A helical methionine flanked by acidic residues marked the binding site on the target, a DUF6894 domain-containing protein from Alphaproteobacteria. The binder was a nanobody, and both chains were numbered sequentially, without an antibody numbering scheme. Every structure and every effect on binding was a computational prediction, and none was measured.

Target sequence: MPKYFIDVAEGTHFIEDEVGTILPDRESGRQVALQSLSDMIKEDLPTGENQTFIATVRDEQGEESYCAKITLSARSSTPLA

Starting nanobody sequence: DVQLQESGGGSVQAGGSLTLSCTASGLTTSRFFMGWYRQAPGKERELIATILLKSIPMYKDSVQGRFIITRDNTGDNTKSTVTLQMNRLKPEDTAVYYCNTRFLRTGEQTWGQGTRVTVSS

This is the structural model for those sequences.
């Protein structure tokens, strides 16, 4: 019954959710945010060595109830030739 | 360049169903919102349904439960297709429907040319 807004970011760019999603409770909002972050990496593997993704849950009053961030820090080893 | 190809639409009597389709090509990532806006005569364009990757779809309240958006991406992330199944159509759903993409990394948007939907009483 309550509505939640899930804002997302990649790197320095942020997109505010203007539509929202009706979810049964606050825990469902948390799970959707984490699933969205997981999908961002799983469905389109990052190609850079340092990338960040953020998902933020807001309620209808505009108050943040959850925020999660995934940071990729990776490096490639040079093969011994 | 990103290109959108829309199909579907047309005229139907109230209570009927229509399916819209939109394919985005020229993509280098799948991390973008893809969905539909609509604009009725004399009104502002409004977002009615959108989806990020395979995440939970987002719907405007007026179409929730009647419209279903689904998205399919190619494995190499060069094409994405969204389909809008519109059920139990009402005369108030009469509008031009625009496919839209909005990239997460840049915020850049691309718009389709629009597809007319007419629902007669």
């Amino acid at each position: 019954m309550p509505k939640y807004f899930i804002d997302v970011a990649e790197g320095t760019h942020f997109i505010e959710d203007e539509v929202g999603t009706i979810l049964p409770d606050r825990e469902s909002g948390r799970q959707v945010a984490l699933q969205s972050l997981s999908d961002m990496i799983k469905e389109d593997l990052p190609t850079g060595e340092n990338q960040t993704f953020i998902a933020t849950v807001r309620d209808e009053q505009g108050e943040e109830s959850y925020c999660a961030k995934i940071t990729l820090s990776a490096r490639s080893s040079t093969p011994l030739a | 360049d990103v290109q959108l190809q829309e199909s579907g639409g047309g005229s139907v009597q109230a209570g009927g169903s229509l399916t819209l389709s939109c394919t985005a090509s020229g993509l280098t990532t799948s991390r973008f919102f893809m969905g539909w806006y609509r604009q009725a005569p004399g009104k502002e364009r409004e977002l009615i349904a959108t989806i990020l990757l395979k995440s939970i779809p987002m719907y405007k309240d007026s179409v929730q439960g009647r419209f279903i958006i689904t998205r399919d991406n190619t494995g190499d992330n060069t094409k994405s297709t969204v389909t809008l199944q519109m059920n139990r159509l009402k005369p108030e759903d009469t509008a031009v429907y625009y496919c839209n993409t909005r990239f997460l990394r840049t915020g850049e948007q691309t718009w389709g040319q629009g597809t007319r939907v007419t629902v007669s009483s």

Around Met40, the target helix presented Asp39 and Glu43, with Asp44 just beyond; nearby strands carried Val8, Glu10, His13 and Ile15. The nanobody's CDR1 reached both regions, CDR2 lay largely along the helix, and CDR3 met the strands. Each round changed the baseline, the best nanobody so far.

Round 1 introduced L53V in CDR2, and the predicted binding outlook was positive. The leucine had packed against target Asp39 and Met40; valine kept both and added Glu43. Binder Lys54 also gained contact with Asp39, suggesting that the shorter side chain let the loop settle closer to the helix. This variant became the baseline.

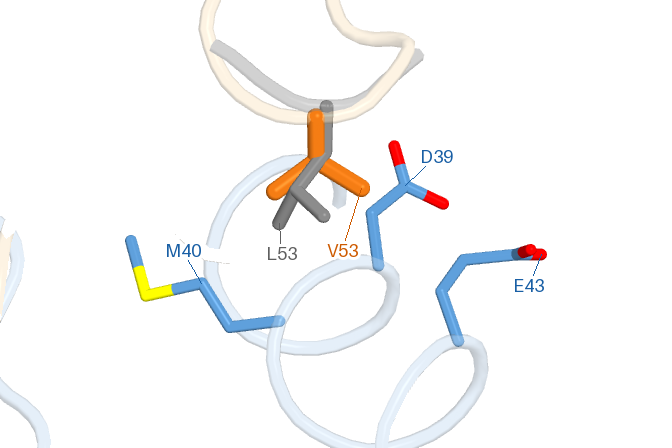
L53V beside target Asp39, Met40 and Glu43, with the old side chain gray, the new one orange and target residues blue. In every panel, a dashed line is a polar contact in that particular model; the text counts only contacts that most of the models share.

In round 2, the model suggested that Y59D+R105K severely hindered recognition of the target. Tyr59 in CDR2 had only grazed target Val19 and Gly20, while Arg105 in CDR3 lay against Glu10. The variant could not be placed reliably. Lysine preserved the charge, but its shorter reach or the new aspartate could have been responsible.

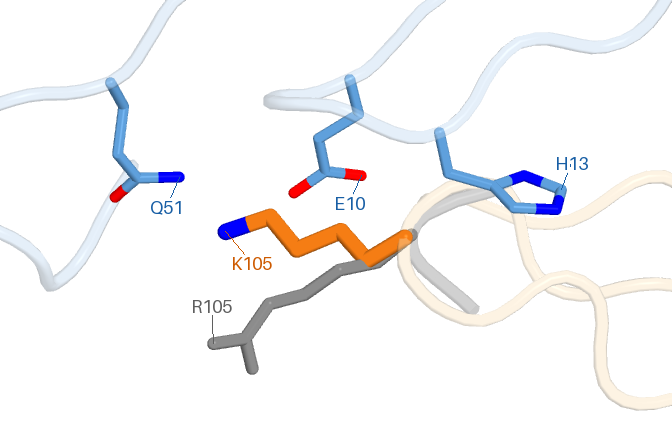
R105K laid onto the earlier pose, with target Glu10, His13 and Gln51.

For L104F+G107M, in round 3, the computed strength of binding shrank sharply. In CDR3, Leu104 had nestled among target Val8, Ala9, Glu10, Ile15 and Met40, and Gly107 had brushed His13. No dependable binding mode emerged, possibly because one or both larger side chains crowded the strands.

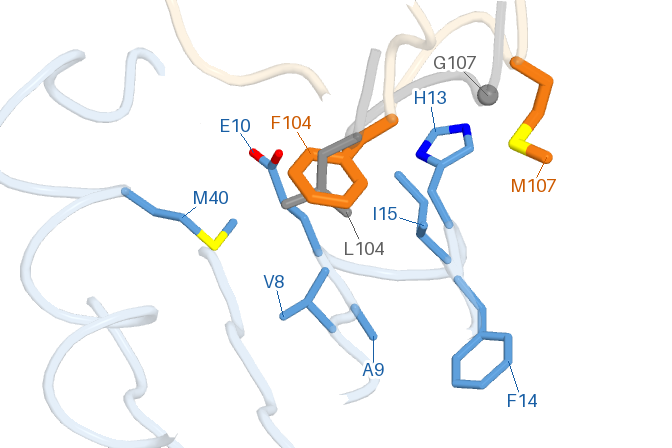
L104F+G107M with target Val8, Glu10, His13, Ile15 and Met40.

The binder bearing R31F+R102I, in round 4, was predicted to stick far worse than the baseline. Arg31 in CDR1 had formed salt bridges with target Glu10 and Asp44 and hydrogen bonds to the backbone of Met40 and Asp44; Arg102 in CDR3 had rested on Ile15. The variant's placement was uncertain. Phenylalanine could supply none of those polar bonds, making it the likelier cause, though it was not tested alone.

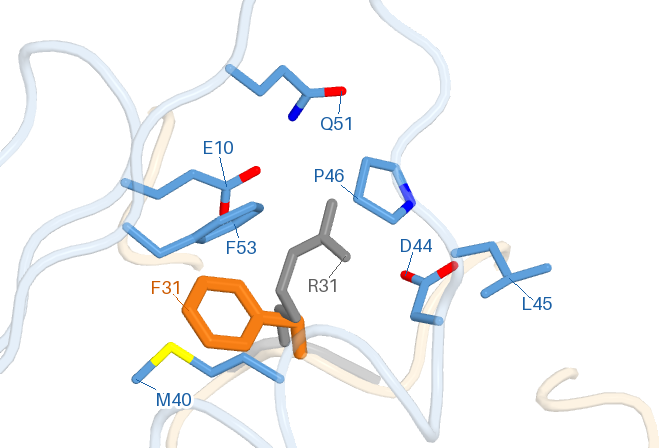
R31F laid onto the earlier pose, with target Glu10, Met40, Asp44 and Phe53.

Round 5 made the single CDR2 change S55N, with a strongly negative computed outlook. Serine had hydrogen-bonded to target Ser36, whereas the asparagine variant found no convincing pose. Asparagine can also form hydrogen bonds, so polarity alone apparently did not suffice here.

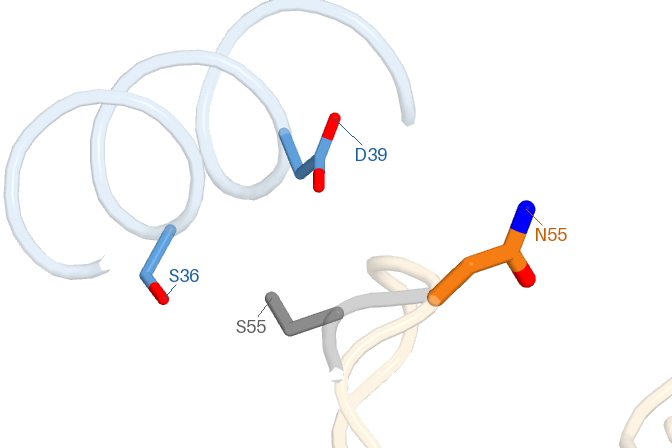
S55N laid onto the earlier pose, with target Ser36 and Asp39.

In round 6, modelling indicated that T106L+G107A greatly impaired recognition. Both CDR3 positions merely skimmed target His13, before and after. However, binder Leu104 lost its packing on target Ala9 and Glu10, and Lys54 lost Asp39, hinting that these peripheral residues helped shape the loop.

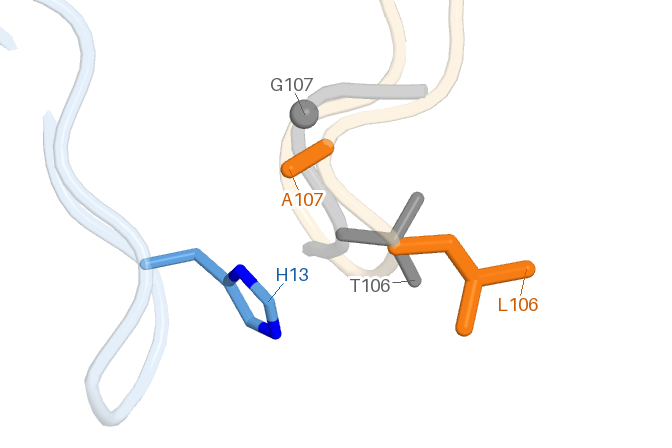
T106L+G107A beside target His13.

With T29R+S55Y, in round 7, predicted binding weakened drastically. Thr29 in CDR1 and Ser55 in CDR2 had hydrogen-bonded to target Asp44 and Ser36, respectively. Two small hydroxyl-bearing residues gave way to bulky ones, and the complex could no longer be modelled with confidence, leaving their separate effects unknown.

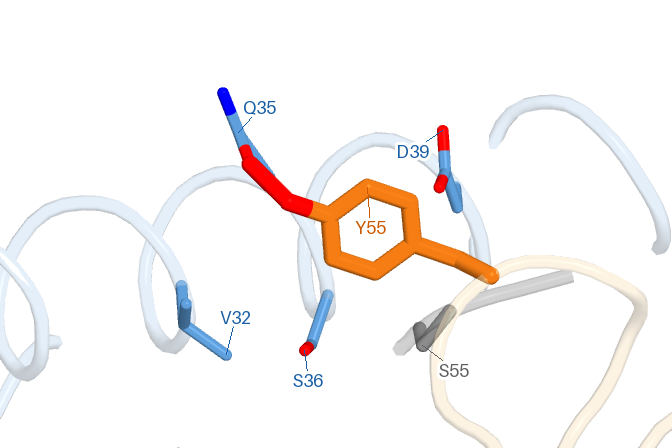
S55Y with target Val32, Gln35, Ser36 and Asp39.

The round 8 binder, carrying V53G+K54R in CDR2, was expected to hold the target much less well than the baseline. Val53 had covered target Asp39, Met40 and Glu43, and Lys54 had formed a salt bridge with Glu43. No reliable pose resulted. Arginine kept the charge, whereas glycine removed the packing side chain and may have loosened the loop.

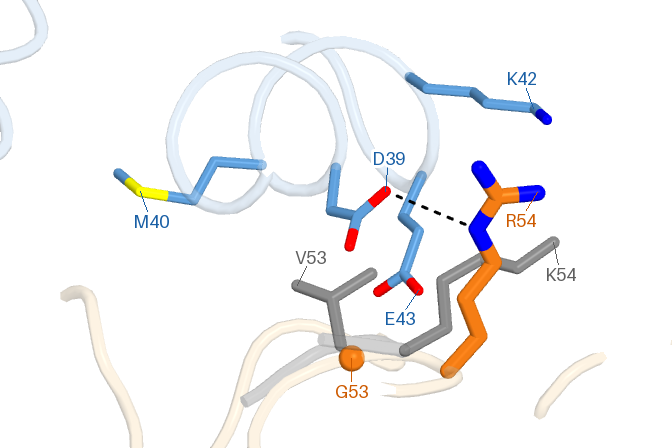
V53G+K54R with target Asp39, Met40 and Glu43.

Round 9 combined I56F+L104V, and the modelled outlook was favorable. In CDR2, phenylalanine kept isoleucine's contact with target Val32 and also reached Thr21. In CDR3, valine gave up Ile15 and Met40 but retained Val8, Ala9, Glu10 and the backbone hydrogen bond to His13. Binder Ser55 gained a backbone hydrogen bond to target Asp39, while Lys54 stopped packing there. Broader coverage by the ring may have helped, but neither change was isolated. Both were carried forward.

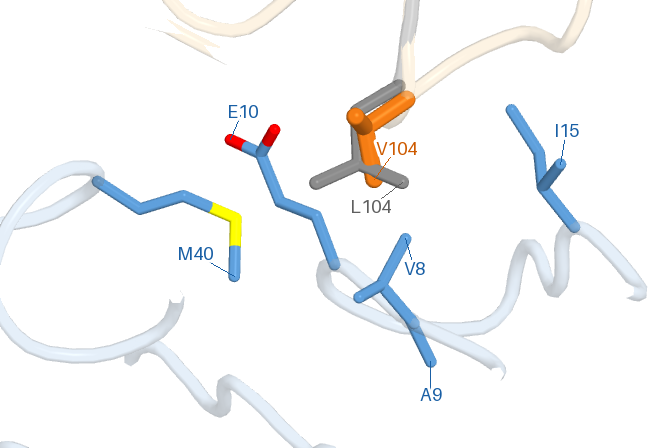
L104V with target Val8, Ala9, Glu10, Ile15 and Met40.

In round 10, the model suggested that T28K+L52Q badly hindered recognition. Thr28 in CDR1 had hardly met target Asp44, and lysine found no stable partner. In CDR2, Leu52 had packed on target Val8, but glutamine only grazed Met40. Binder Val53 also lost Met40, and Arg31 lost target Phe53. A polar amide probably suited this hydrophobic patch poorly, and a new salt bridge from binder Arg105 to Glu10 did not compensate.

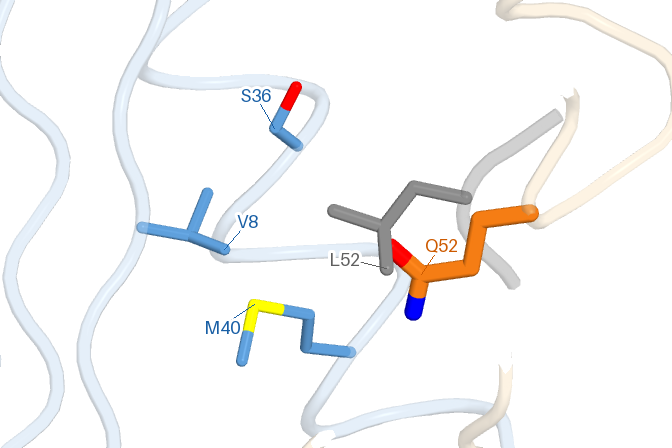
L52Q with target Val8, Ser36 and Met40.

For R102Q, in round 11, the computed strength of binding persisted about unchanged. Glutamine packed on target Ile15 as arginine had, implying that this CDR3 position needed no charge. That also pointed toward R31F as the problem in round 4, although isoleucine at 102 might have behaved differently. The baseline kept Arg102.

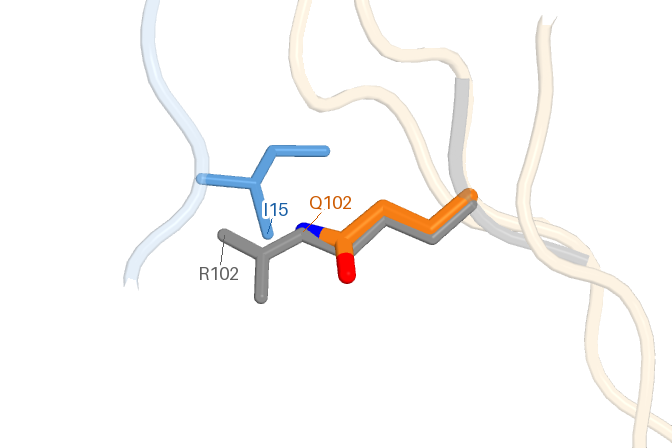
R102Q beside target Ile15.

The binder bearing S55R+F103V, in round 12, was predicted to stick better than the baseline. Ser55, by then hydrogen-bonded to target Asp39, gave way to an arginine that packed along Gln35 and Asp39 and formed a salt bridge with the latter. Binder Lys54 regained Asp39, and Ser30 bonded to the backbone of Glu43. Position 103 in CDR3 stayed at the fringe of target Ile15, so charge pairing was the more plausible, though unproven, explanation. Both changes entered the baseline.

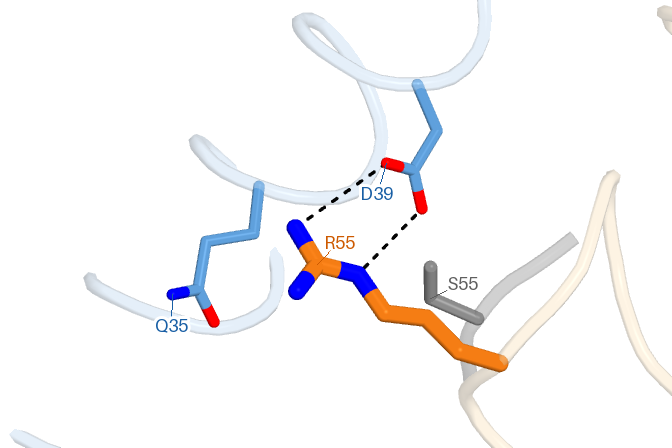
S55R with target Gln35 and Asp39.

Round 13 brought R55W+F56L to CDR2, with a markedly negative predicted outlook. Tryptophan still lay on target Gln35 and Asp39, but a hydrogen bond replaced the salt bridge. Phe56 had by then rested on target Val32 and Gln35; leucine exchanged Gln35 for Ile6. Binder Val104 also lost a recovered contact with Met40. Losing either the charge or the phenyl ring could have mattered.

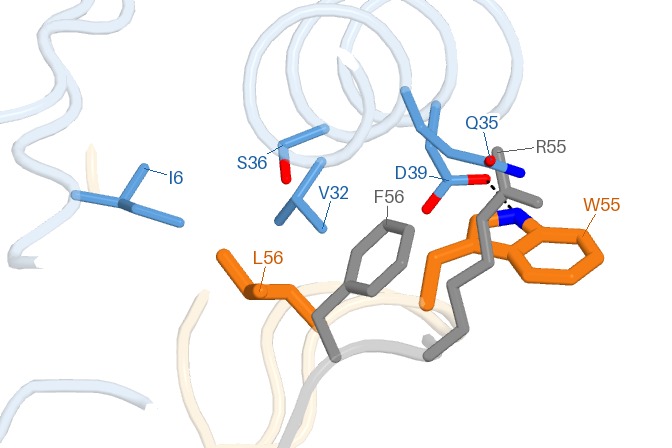
R55W+F56L with target Ile6, Val32, Gln35 and Asp39.

In round 14, the calculations indicated that T28R+Y59P strongly impeded recognition. Arginine in CDR1, like threonine, scarcely reached target Asp44. Tyr59 had acquired a backbone hydrogen bond to target Lys3, which disappeared with proline, perhaps because its rigid ring distorted the end of CDR2.

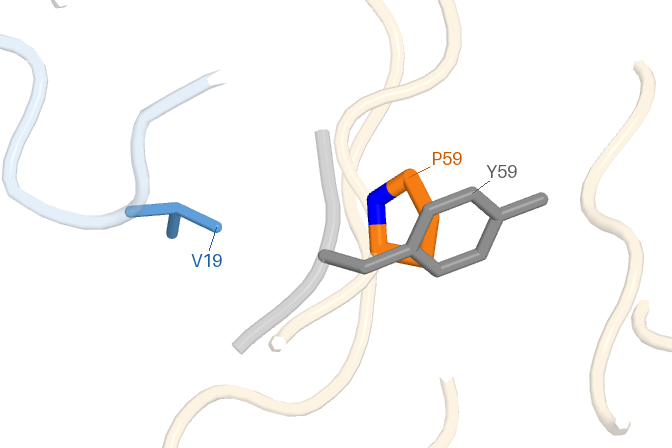
Y59P beside target Val19.

For R55E+Y59L, in round 15, expected binding strength fell steeply. Arg55 had paired with target Asp39, and Tyr59 had bonded to Lys3 through its backbone; the variant had no trustworthy pose. Glutamate would have faced like charge on the helix, a plausible source of repulsion, although the leucine may have contributed.

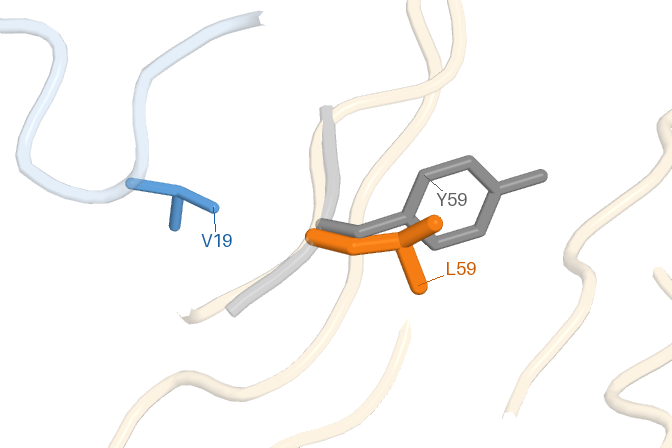
Y59L beside target Val19.

The round 16 binder, with K54F+G107F, was computed to adhere far more weakly than the baseline. Lys54 had lain across target Asp39 and Glu43, forming a salt bridge with the latter, while Gly107 had been close to His13. The model could not settle on a placement. A phenyl ring could not pair with the acidic helix, and the other might have crowded CDR3.

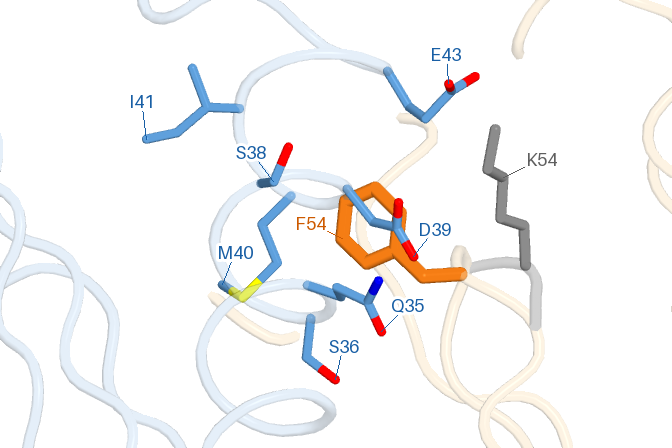
K54F laid onto the earlier pose, with target Asp39, Met40 and Glu43.

Round 17 introduced F33V+F56W, and the predicted outlook was decidedly negative. Phe33 in CDR1 had spanned target Val8 and Ile15, but valine reached only Ile15. Tryptophan in CDR2 kept phenylalanine's partners, Val32 and Gln35. Binder Leu52 and Met58 picked up target Ile6, while Arg31 lost its packing on Asp44 and Val53 lost Glu43, suggesting a shift away from the acidic end of the helix.

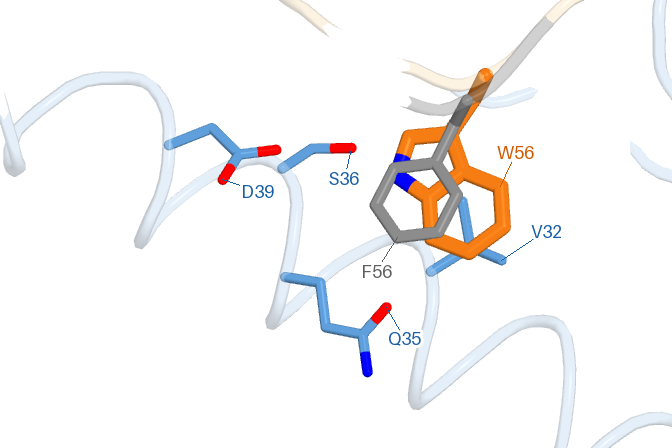
F56W with target Val32, Gln35, Ser36 and Asp39.

The best design overall was the round 12 variant, carrying L53V+S55R+I56F+F103V+L104V. It had a confidently modelled interface and was predicted to bind far better than the starting nanobody.

Final nanobody sequence: DVQLQESGGGSVQAGGSLTLSCTASGLTTSRFFMGWYRQAPGKERELIATILVKRFPMYKDSVQGRFIITRDNTGDNTKSTVTLQMNRLKPEDTAVYYCNTRVVRTGEQTWGQGTRVTVSS

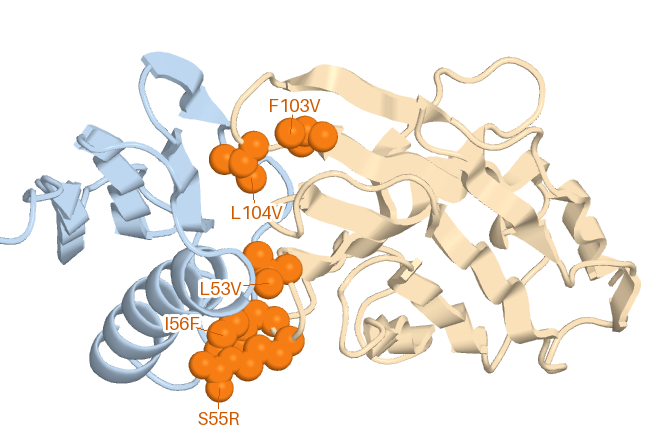
The final complex, with the target pale blue, the binder pale orange and the changed side chains as orange spheres.

The predictions favored positive binder residues facing the target's acids: Arg31 between Glu10 and Asp44, Lys54 at Glu43 and Arg55 at Asp39. Between these, they favored hydrophobic side chains of suitable size: compact valines at 53 and 104 around target Met40, Leu52 and Phe33 on Val8, and Phe56 on Val32. Position 102 accepted neutral glutamine against target Ile15.

The predictions disfavored asparagine at binder position 55, along with variants that removed the salt bridges, put a polar residue at 52, shrank 33, left 53 without a side chain or placed a ring at 104. Every variant replacing Thr28, Tyr59 or Gly107 also fared poorly, despite their light contacts. Most of these changes came in pairs, so the individual preferences remained inferences.